Nanobody replacements at the surface of an archaeal metallo-beta-lactamase domain-containing protein

The target is metallo-beta-lactamase domain-containing protein 1, from Archaea: MVTSVRVIFEGWLHRKDDVLLEAHSTSTLVVTEGHKVLVDTSTKEQRAPLLQGLNAAGLRPEDIDILINTHLHRDHTGNNDLFTSALKMARSEERPDASFMCITEDAEVLPGINLMHTPGHSRGSMSVVVETDDRRYVIAGDAIPTRDNLEKWRPPMINYDRSVALDSMRRIAEIADVIVPGHGNAFEPDPSSWKKR

The starting binder is a nanobody: QVQLVESGGGLVQAGDSLRLSCAASGLIRGISIMGWFRQAPGREREFVASIFWNGNTNYGTDSVKGRFAISRDNAKNTMYLQMNSLKPEDTAVYYCAAIAWDYSGRGGAYWGQGTQVTVSS

The two are predicted to dock like this:
């Protein structure tokens, strides 16, 4: 089974003095056995770059058959409306609208593609765990908003429970060879960042 | 290629029951999730229920939960929606959906053509 993970739009955060000024989620394409799975759709203002990233992968929005939202904050769902052919998924704790198929438990949705509950940033935050031939990717959404959250052992700024959020970060770091953060590009976690903390 | 065919729709009176079936056909290697959506005239398609290969279920609204029950027979690649205590508000075209893959390497989300359920008062 050939499975690939590709960041098609690298999201980003802009903060000044701990005030969040801008947030645009990363959007990640997972391809396995012809399935086209998209994880998060960034903001509406990043629509053109998102479409360019899809086009660079040889895809149009109608080619996406599964859309997964890690959670339903606006900076992760801003272009969901482009993906009218996709079966959309989010956890029930996110209180998705009726167009979503709700997820209530960890589940393998396709061979080697698993949904893992990683609460803290929001109650229904989930991560997409992807097994490839050589590495395990975790598409973390805002369970790990940026590389700095893991490297400096800081929970997401927005969270309902710091210890739950930190536990989710630890669980992701324990299994991932590569993490795709909620904002930014894929990175390999350094064990010294989170072990012994 | 995977195809989904719904059956079991029809015209019934309020308070009646119906059982919908969705049969997946083709050279199917696996099905992870099956589910039901419905669409009434002039409204957007809405989620009704889903069931994972391991039997876990989920339901869209509280008004559906408790009246509707989803089940699947993995040996037959068939999903069922038992609809009890039907109300005129349940009138819609019911679509099945599945995430499945076949032996030819094709897969993804598949949709059936829909089956009409009409509940008269």

The site spans target strands and loops, with hydrophobic Ile66, Leu87, Met101, Ile103 and Leu110 among polar residues such as Glu33, His35, Asp65 and Thr104. Numbering is sequential along each chain and follows no antibody scheme. All structures and outcomes come from computational prediction, not measurement. Each trial alters the best binder so far, called the parent sequence, and is compared with it. Replacements are carried forward only where stated.

Trial 1 makes p.Ile99Trp and p.Gly107Thr in CDR3. Ile99 rests against target Ile66, Leu87 and Met89, while Gly107 grazes target Glu33–His35 and Asp65. The variant ranks lower. Trp99 reaches target His35 and Asp65 but leaves Met89, and Thr107 hydrogen-bonds to the target Gly34 backbone. Contacts elsewhere disappear, suggesting that the added bulk disturbs the fit.

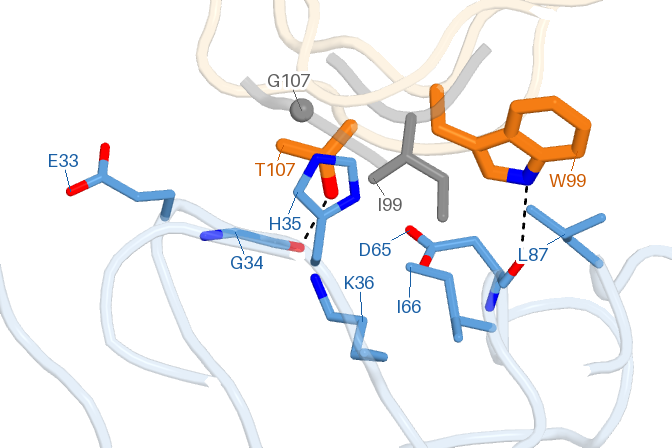
Replacements p.Ile99Trp and p.Gly107Thr are shown near target Gly34, Asp65 and Leu87, with old side chains gray, new ones orange and target residues blue. These views use one predicted model apiece and draw its polar contacts as dashes; a bond that most other predictions lack is treated as absent in the text.

Trial 2 pairs p.Phe52Ala in CDR2 with p.Gly108Arg in CDR3. Phe52 covers target Ile103 and Ala107, and the Gly108 backbone hydrogen-bonds to target His35. The result is a poorer predicted binder. The pose shifts, Ala52 only brushes the target, and the Arg108 backbone bonds to target Asp65. Losing the aromatic ring may leave a hydrophobic patch uncovered.

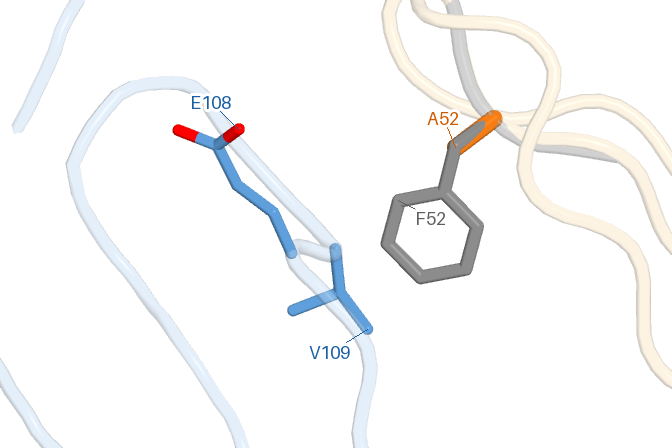
Replacement p.Phe52Ala appears near target Glu108 and Val109, with the old binder overlaid on the new pose.

Trial 3 introduces p.Asn58Asp in CDR2 and p.Gly105Arg in CDR3. Asn58 lies against target Cys102 and Thr104, and Gly105 skims target Glu33 and Gly34. The ranking is essentially unchanged. Asp58 hydrogen-bonds to target Thr104 and Arg105 forms a salt bridge with target Glu33, gains perhaps offset by the cost of desolvating charges.

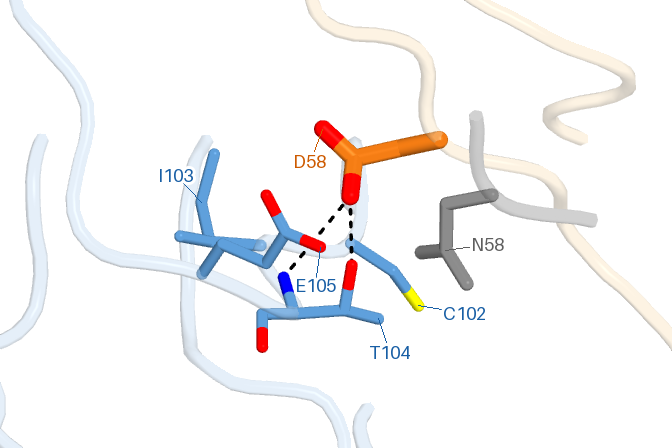
Replacement p.Asn58Asp is shown beside target Cys102 and Thr104.

Trial 4 combines p.Ile33Val in CDR1 with p.Ala109Leu in CDR3. Ile33 contacts target Met101, and Ala109 contacts target Asp65 and Leu87. This is a better predicted binder and becomes the parent sequence. Val33 keeps its contact, Leu109 covers target Ala86 and Leu87, and binder Asn58 and Gly108 gain hydrogen bonds. Fuller hydrophobic packing by leucine is a plausible cause, although neither replacement is tested alone.

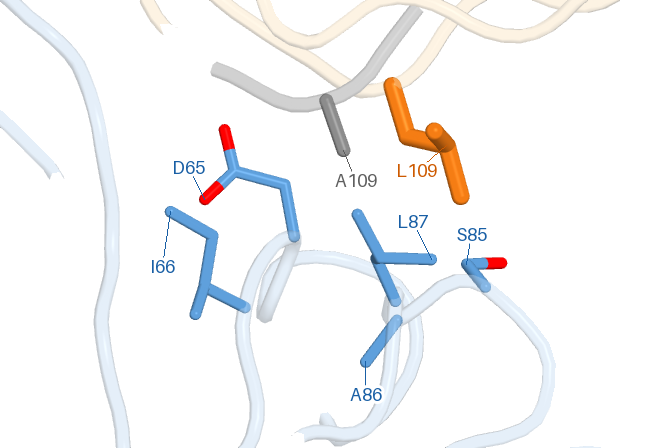
Replacement p.Ala109Leu is shown with target Asp65, Ala86 and Leu87.

Trial 5 tests p.Tyr59Phe in CDR2 and p.Gly105Asp. Tyr59 grazes target Cys102, and Gly105 now shares a backbone hydrogen bond with target Gly34. The pair is predicted to be harmful. Phe59 stays peripheral, but Asp105 loses the bond, and its carboxylate may be repelled by target Glu33.

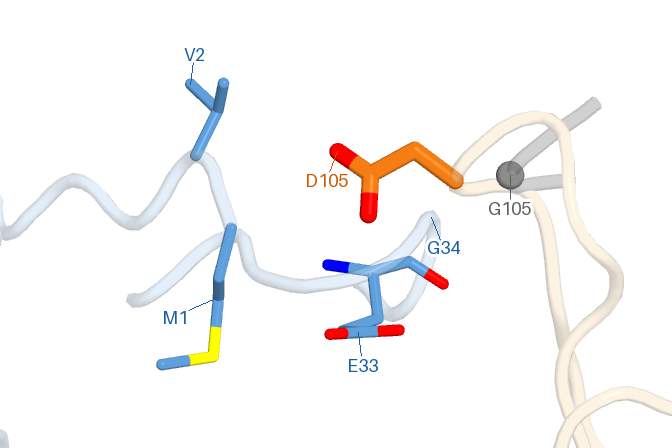
Replacement p.Gly105Asp appears beside target Glu33 and Gly34.

Trial 6 makes p.Phe52Leu and p.Asn58Arg. Phe52 sits on target Met101, Ile103 and Ala107, while Asn58 touches target Cys102 and hydrogen-bonds to Thr104. The variant ranks far lower. No reliable pose emerges, so contacts cannot explain the result.

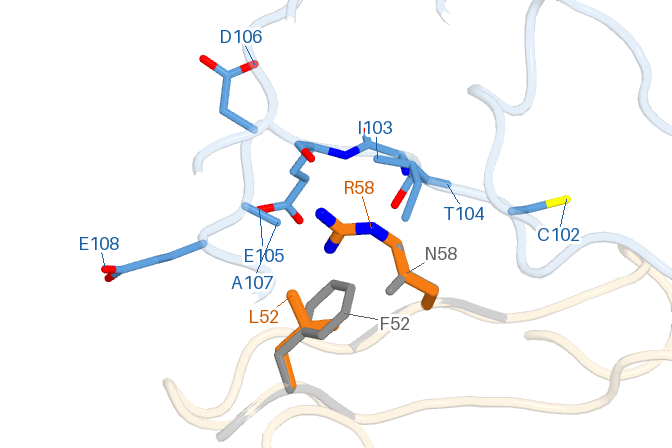
Replacements p.Asn58Arg and p.Phe52Leu appear along target Cys102–Glu108, with the variant overlaid on the earlier pose.

Trial 7 brings p.Asn56Val in CDR2 and p.Tyr103Ile in CDR3. Asn56 hydrogen-bonds to the target Asp106 backbone, and Tyr103 has no consistent partner. The replacements are predicted to be harmless, without benefit. Val56 leans on target Glu105, possibly compensating for the lost bond, and binder Ile103 remains unengaged.

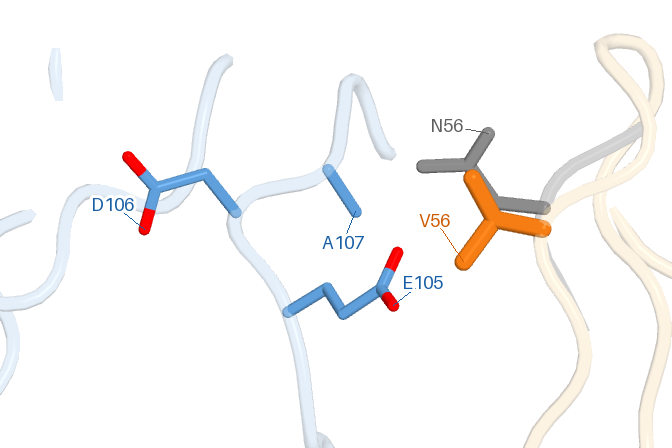
Replacement p.Asn56Val is shown near target Glu105 and Asp106.

Trial 8 places p.Ala100Tyr and p.Leu109His in CDR3. Ala100 brushes target His35, and Leu109 covers target Ala86 and Leu87. The variant is inferior by the score. The Tyr100 backbone bonds to target His35, while His109 turns to hydrogen-bond with target Asp65 and Ser85. These polar contacts seem a poor substitute for hydrophobic packing.

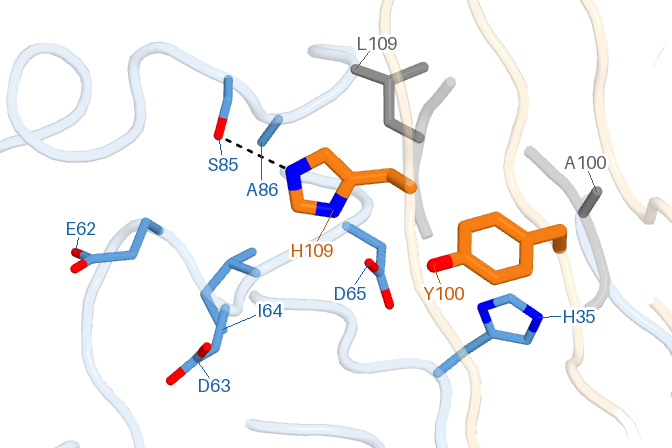
Replacements p.Leu109His and p.Ala100Tyr appear with target His35, Asp65 and Ser85.

Trial 9 joins p.Phe52Val with p.Leu109Met, at residues resting on the target's Ile103 and Leu87 patches, respectively. Together they are predicted to diminish binding greatly. Met109 keeps leucine's contacts and adds target Ser85, whereas Val52 abandons its patch for target Val109. The missing ring is the likelier cause.

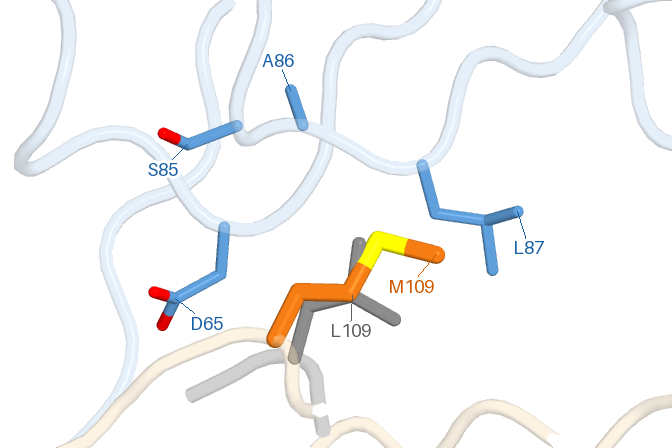
Replacement p.Leu109Met is shown with target Ser85, Ala86 and Leu87.

Trial 10 makes p.Ile31Val in CDR1 and the reversion p.Leu109Ala. Ile31 lacks a stable contact, while Leu109 lies on target Ala86 and Leu87. The variant ranks lower. Val31 is also unengaged, and Ala109 scarcely reaches the target, which supports a role for a larger hydrophobic side chain there.

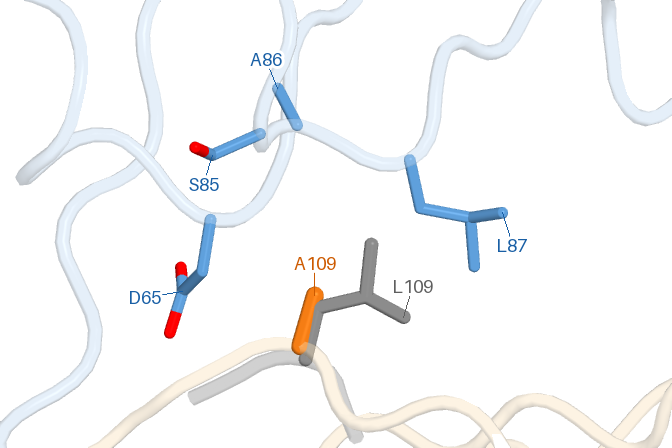
Replacement p.Leu109Ala appears near target Asp65 and Ser85–Leu87.

Trial 11 tests p.Asn58Ser and p.Gly107Val. Asn58 hydrogen-bonds to target Thr104, and Gly107 skims target Glu33–His35. A much poorer predicted binder results. In a shifted pose, Ser58 bonds to the target Cys102 backbone instead, and Val107 presses on target Glu33, Leu110 and Pro111. Either the lost bonds or the added bulk could move the binder.

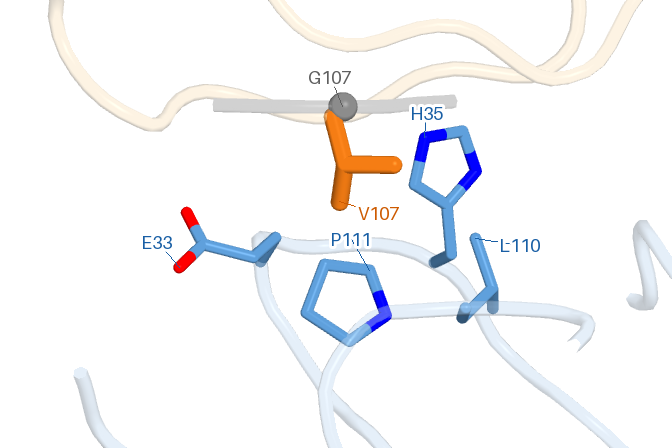
Replacement p.Gly107Val appears among target Glu33, His35, Leu110 and Pro111, with the old binder overlaid on the new pose.

Trial 12 introduces p.Gly107His and p.Gly108Gln. Gly107 grazes the target, and the Gly108 backbone bonds to target Asp65. The variant is far inferior by the score. His107 engages target Glu33–His35, but Gln108 loses the bond and binder Trp101 leaves target Leu110. The loop may need glycine's small size and flexibility.

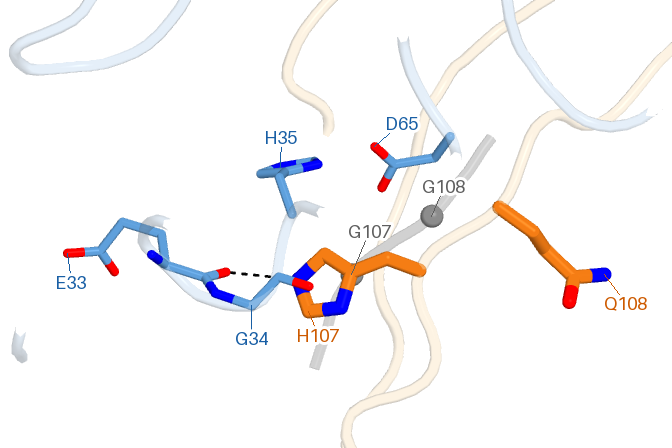
Replacements p.Gly107His and p.Gly108Gln are shown with target Glu33–His35 and Asp65.

Trial 13 pairs p.Ser50Ile in CDR2 with p.Gly108Lys. Ser50 touches target Met101, and Gly108 bonds to target Asp65. The pair is predicted to be very harmful. Ile50 still meets target Met101, but binder Val33 no longer does, and Lys108 loses the backbone bond. Crowding and an altered CDR3 conformation may both contribute.

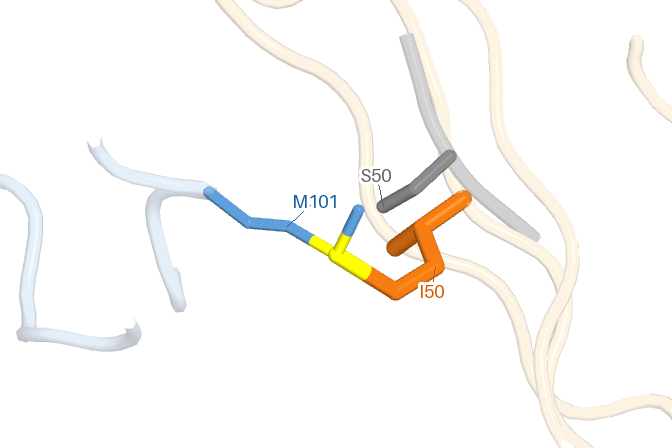
Replacement p.Ser50Ile is shown beside target Met101.

Trial 14 makes p.Ile31Pro in CDR1 and p.Arg106Thr in CDR3. Ile31 has no consistent partner, and Arg106 only brushes target Glu33. The variant ranks higher and becomes the parent sequence. Neither new residue holds a stable contact. Binder Glu46 gains target Ala98, while binder Trp53 leaves target Glu108. The contacts do not explain the gain, though loop conformation might.

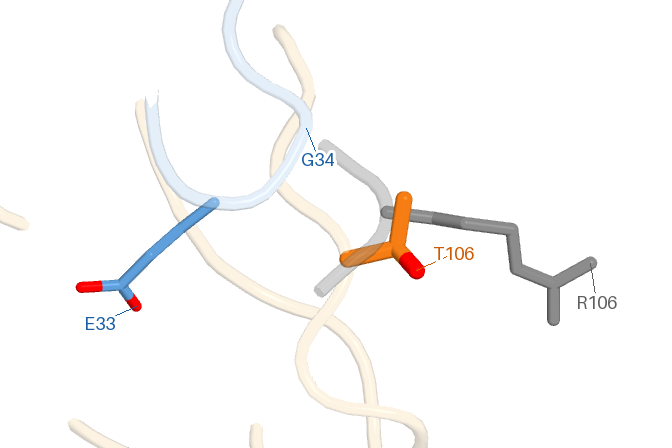
Replacement p.Arg106Thr appears near target Glu33 and Gly34.

Trial 15 combines p.Asn58Phe and p.Gly107Asn. Asn58 hydrogen-bonds to target Thr104, and Gly107 skims target Glu33–His35. The changes are predicted to diminish binding. Phe58 spreads over target Cys102–Glu105 and Ala107 without hydrogen bonds, Asn107 grazes target Asp65, and binder Gly108 loses its bond to target His35. Broader packing apparently fails to repay these losses.

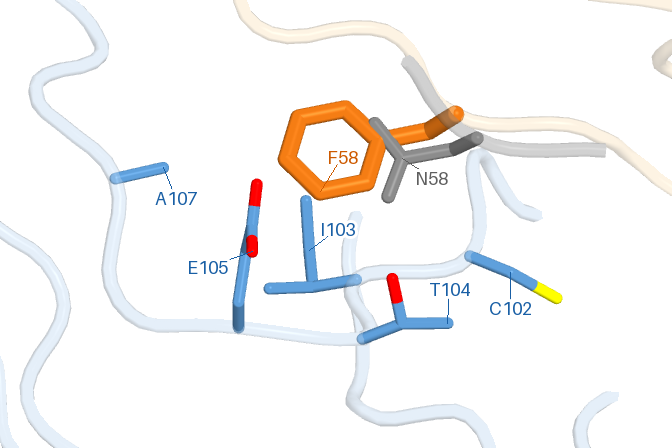
Replacement p.Asn58Phe is shown along target Cys102–Glu105 and Ala107.

Trial 16 tests p.Ser32Thr in CDR1 and p.Leu109Phe. Ser32 bonds to the target Val109 backbone and touches target Leu110, while binder Leu109 covers target Ala86 and Leu87. The variant ranks about level with the parent sequence. Both new residues preserve these contacts, probably explaining the tolerance, and Phe109 adds target Asp65.

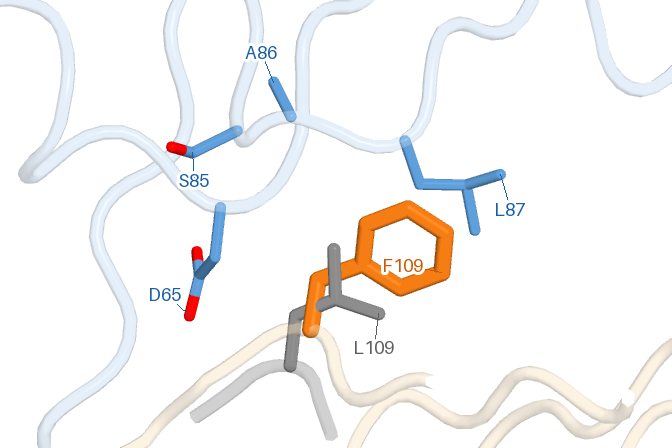
Replacement p.Leu109Phe appears with target Asp65, Ala86 and Leu87.

Trial 17 makes p.Ser50Leu and p.Leu109Ile. Ser50 contacts target Met101, and Leu109 contacts target Ala86 and Leu87. The product is a poorer predicted binder. Leu50 keeps its partner, while Ile109 trades target Ala86 for Asp65. Bulk at position 50 or branching close to the backbone at 109 may be responsible.

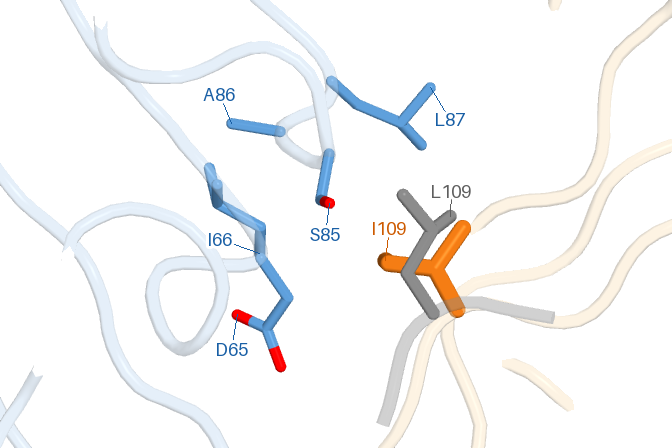
Replacement p.Leu109Ile is shown near target Asp65, Ala86 and Leu87.

The best design carries p.Ile33Val and p.Ala109Leu from trial 4 and p.Ile31Pro and p.Arg106Thr from trial 14. It ranks far higher than the start and has a confidently predicted interface.

Its sequence is: QVQLVESGGGLVQAGDSLRLSCAASGLIRGPSVMGWFRQAPGREREFVASIFWNGNTNYGTDSVKGRFAISRDNAKNTMYLQMNSLKPEDTAVYYCAAIAWDYSGTGGLYWGQGTQVTVSS

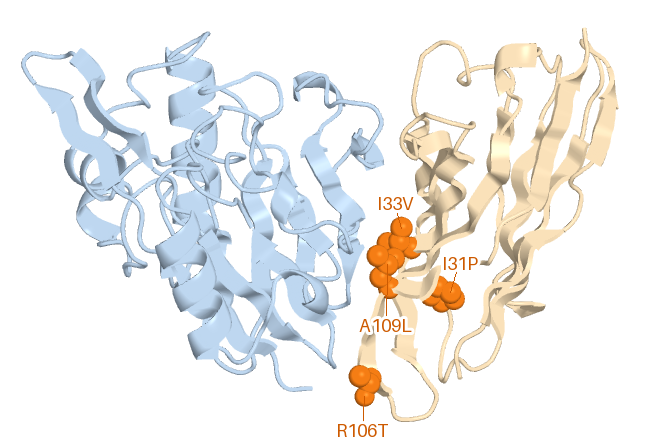
The final complex shows the target in pale blue and the binder in pale orange, with side chains that differ from the start as orange spheres.

The predictions favor a binder that covers the target's hydrophobic patches: aromatic Phe52 over target Ile103, Phe47 and Val33 at target Met101, Phe37 and Ile99 at target Leu87, and Trp101 at target Leu110 and Pro111. Leucine or phenylalanine suits binder position 109, over target Ala86 and Leu87. Polar support comes from Arg29 pairing with target Glu33, serine or threonine at 32 bonding to the target Val109 backbone, and asparagine or aspartate at 58 bonding to target Thor104. Binder Pro31 and Thr106 are favored as a pair, for unclear reasons.

Because replacements come in pairs, individual assignments remain inferences. With that caution, the predictions favor keeping binder Ser50 small and glycine at 107 and 108. They disfavor shrinking Phe52, placing aspartate at 105 near target Glu33, and using a tiny or polar side chain at 109.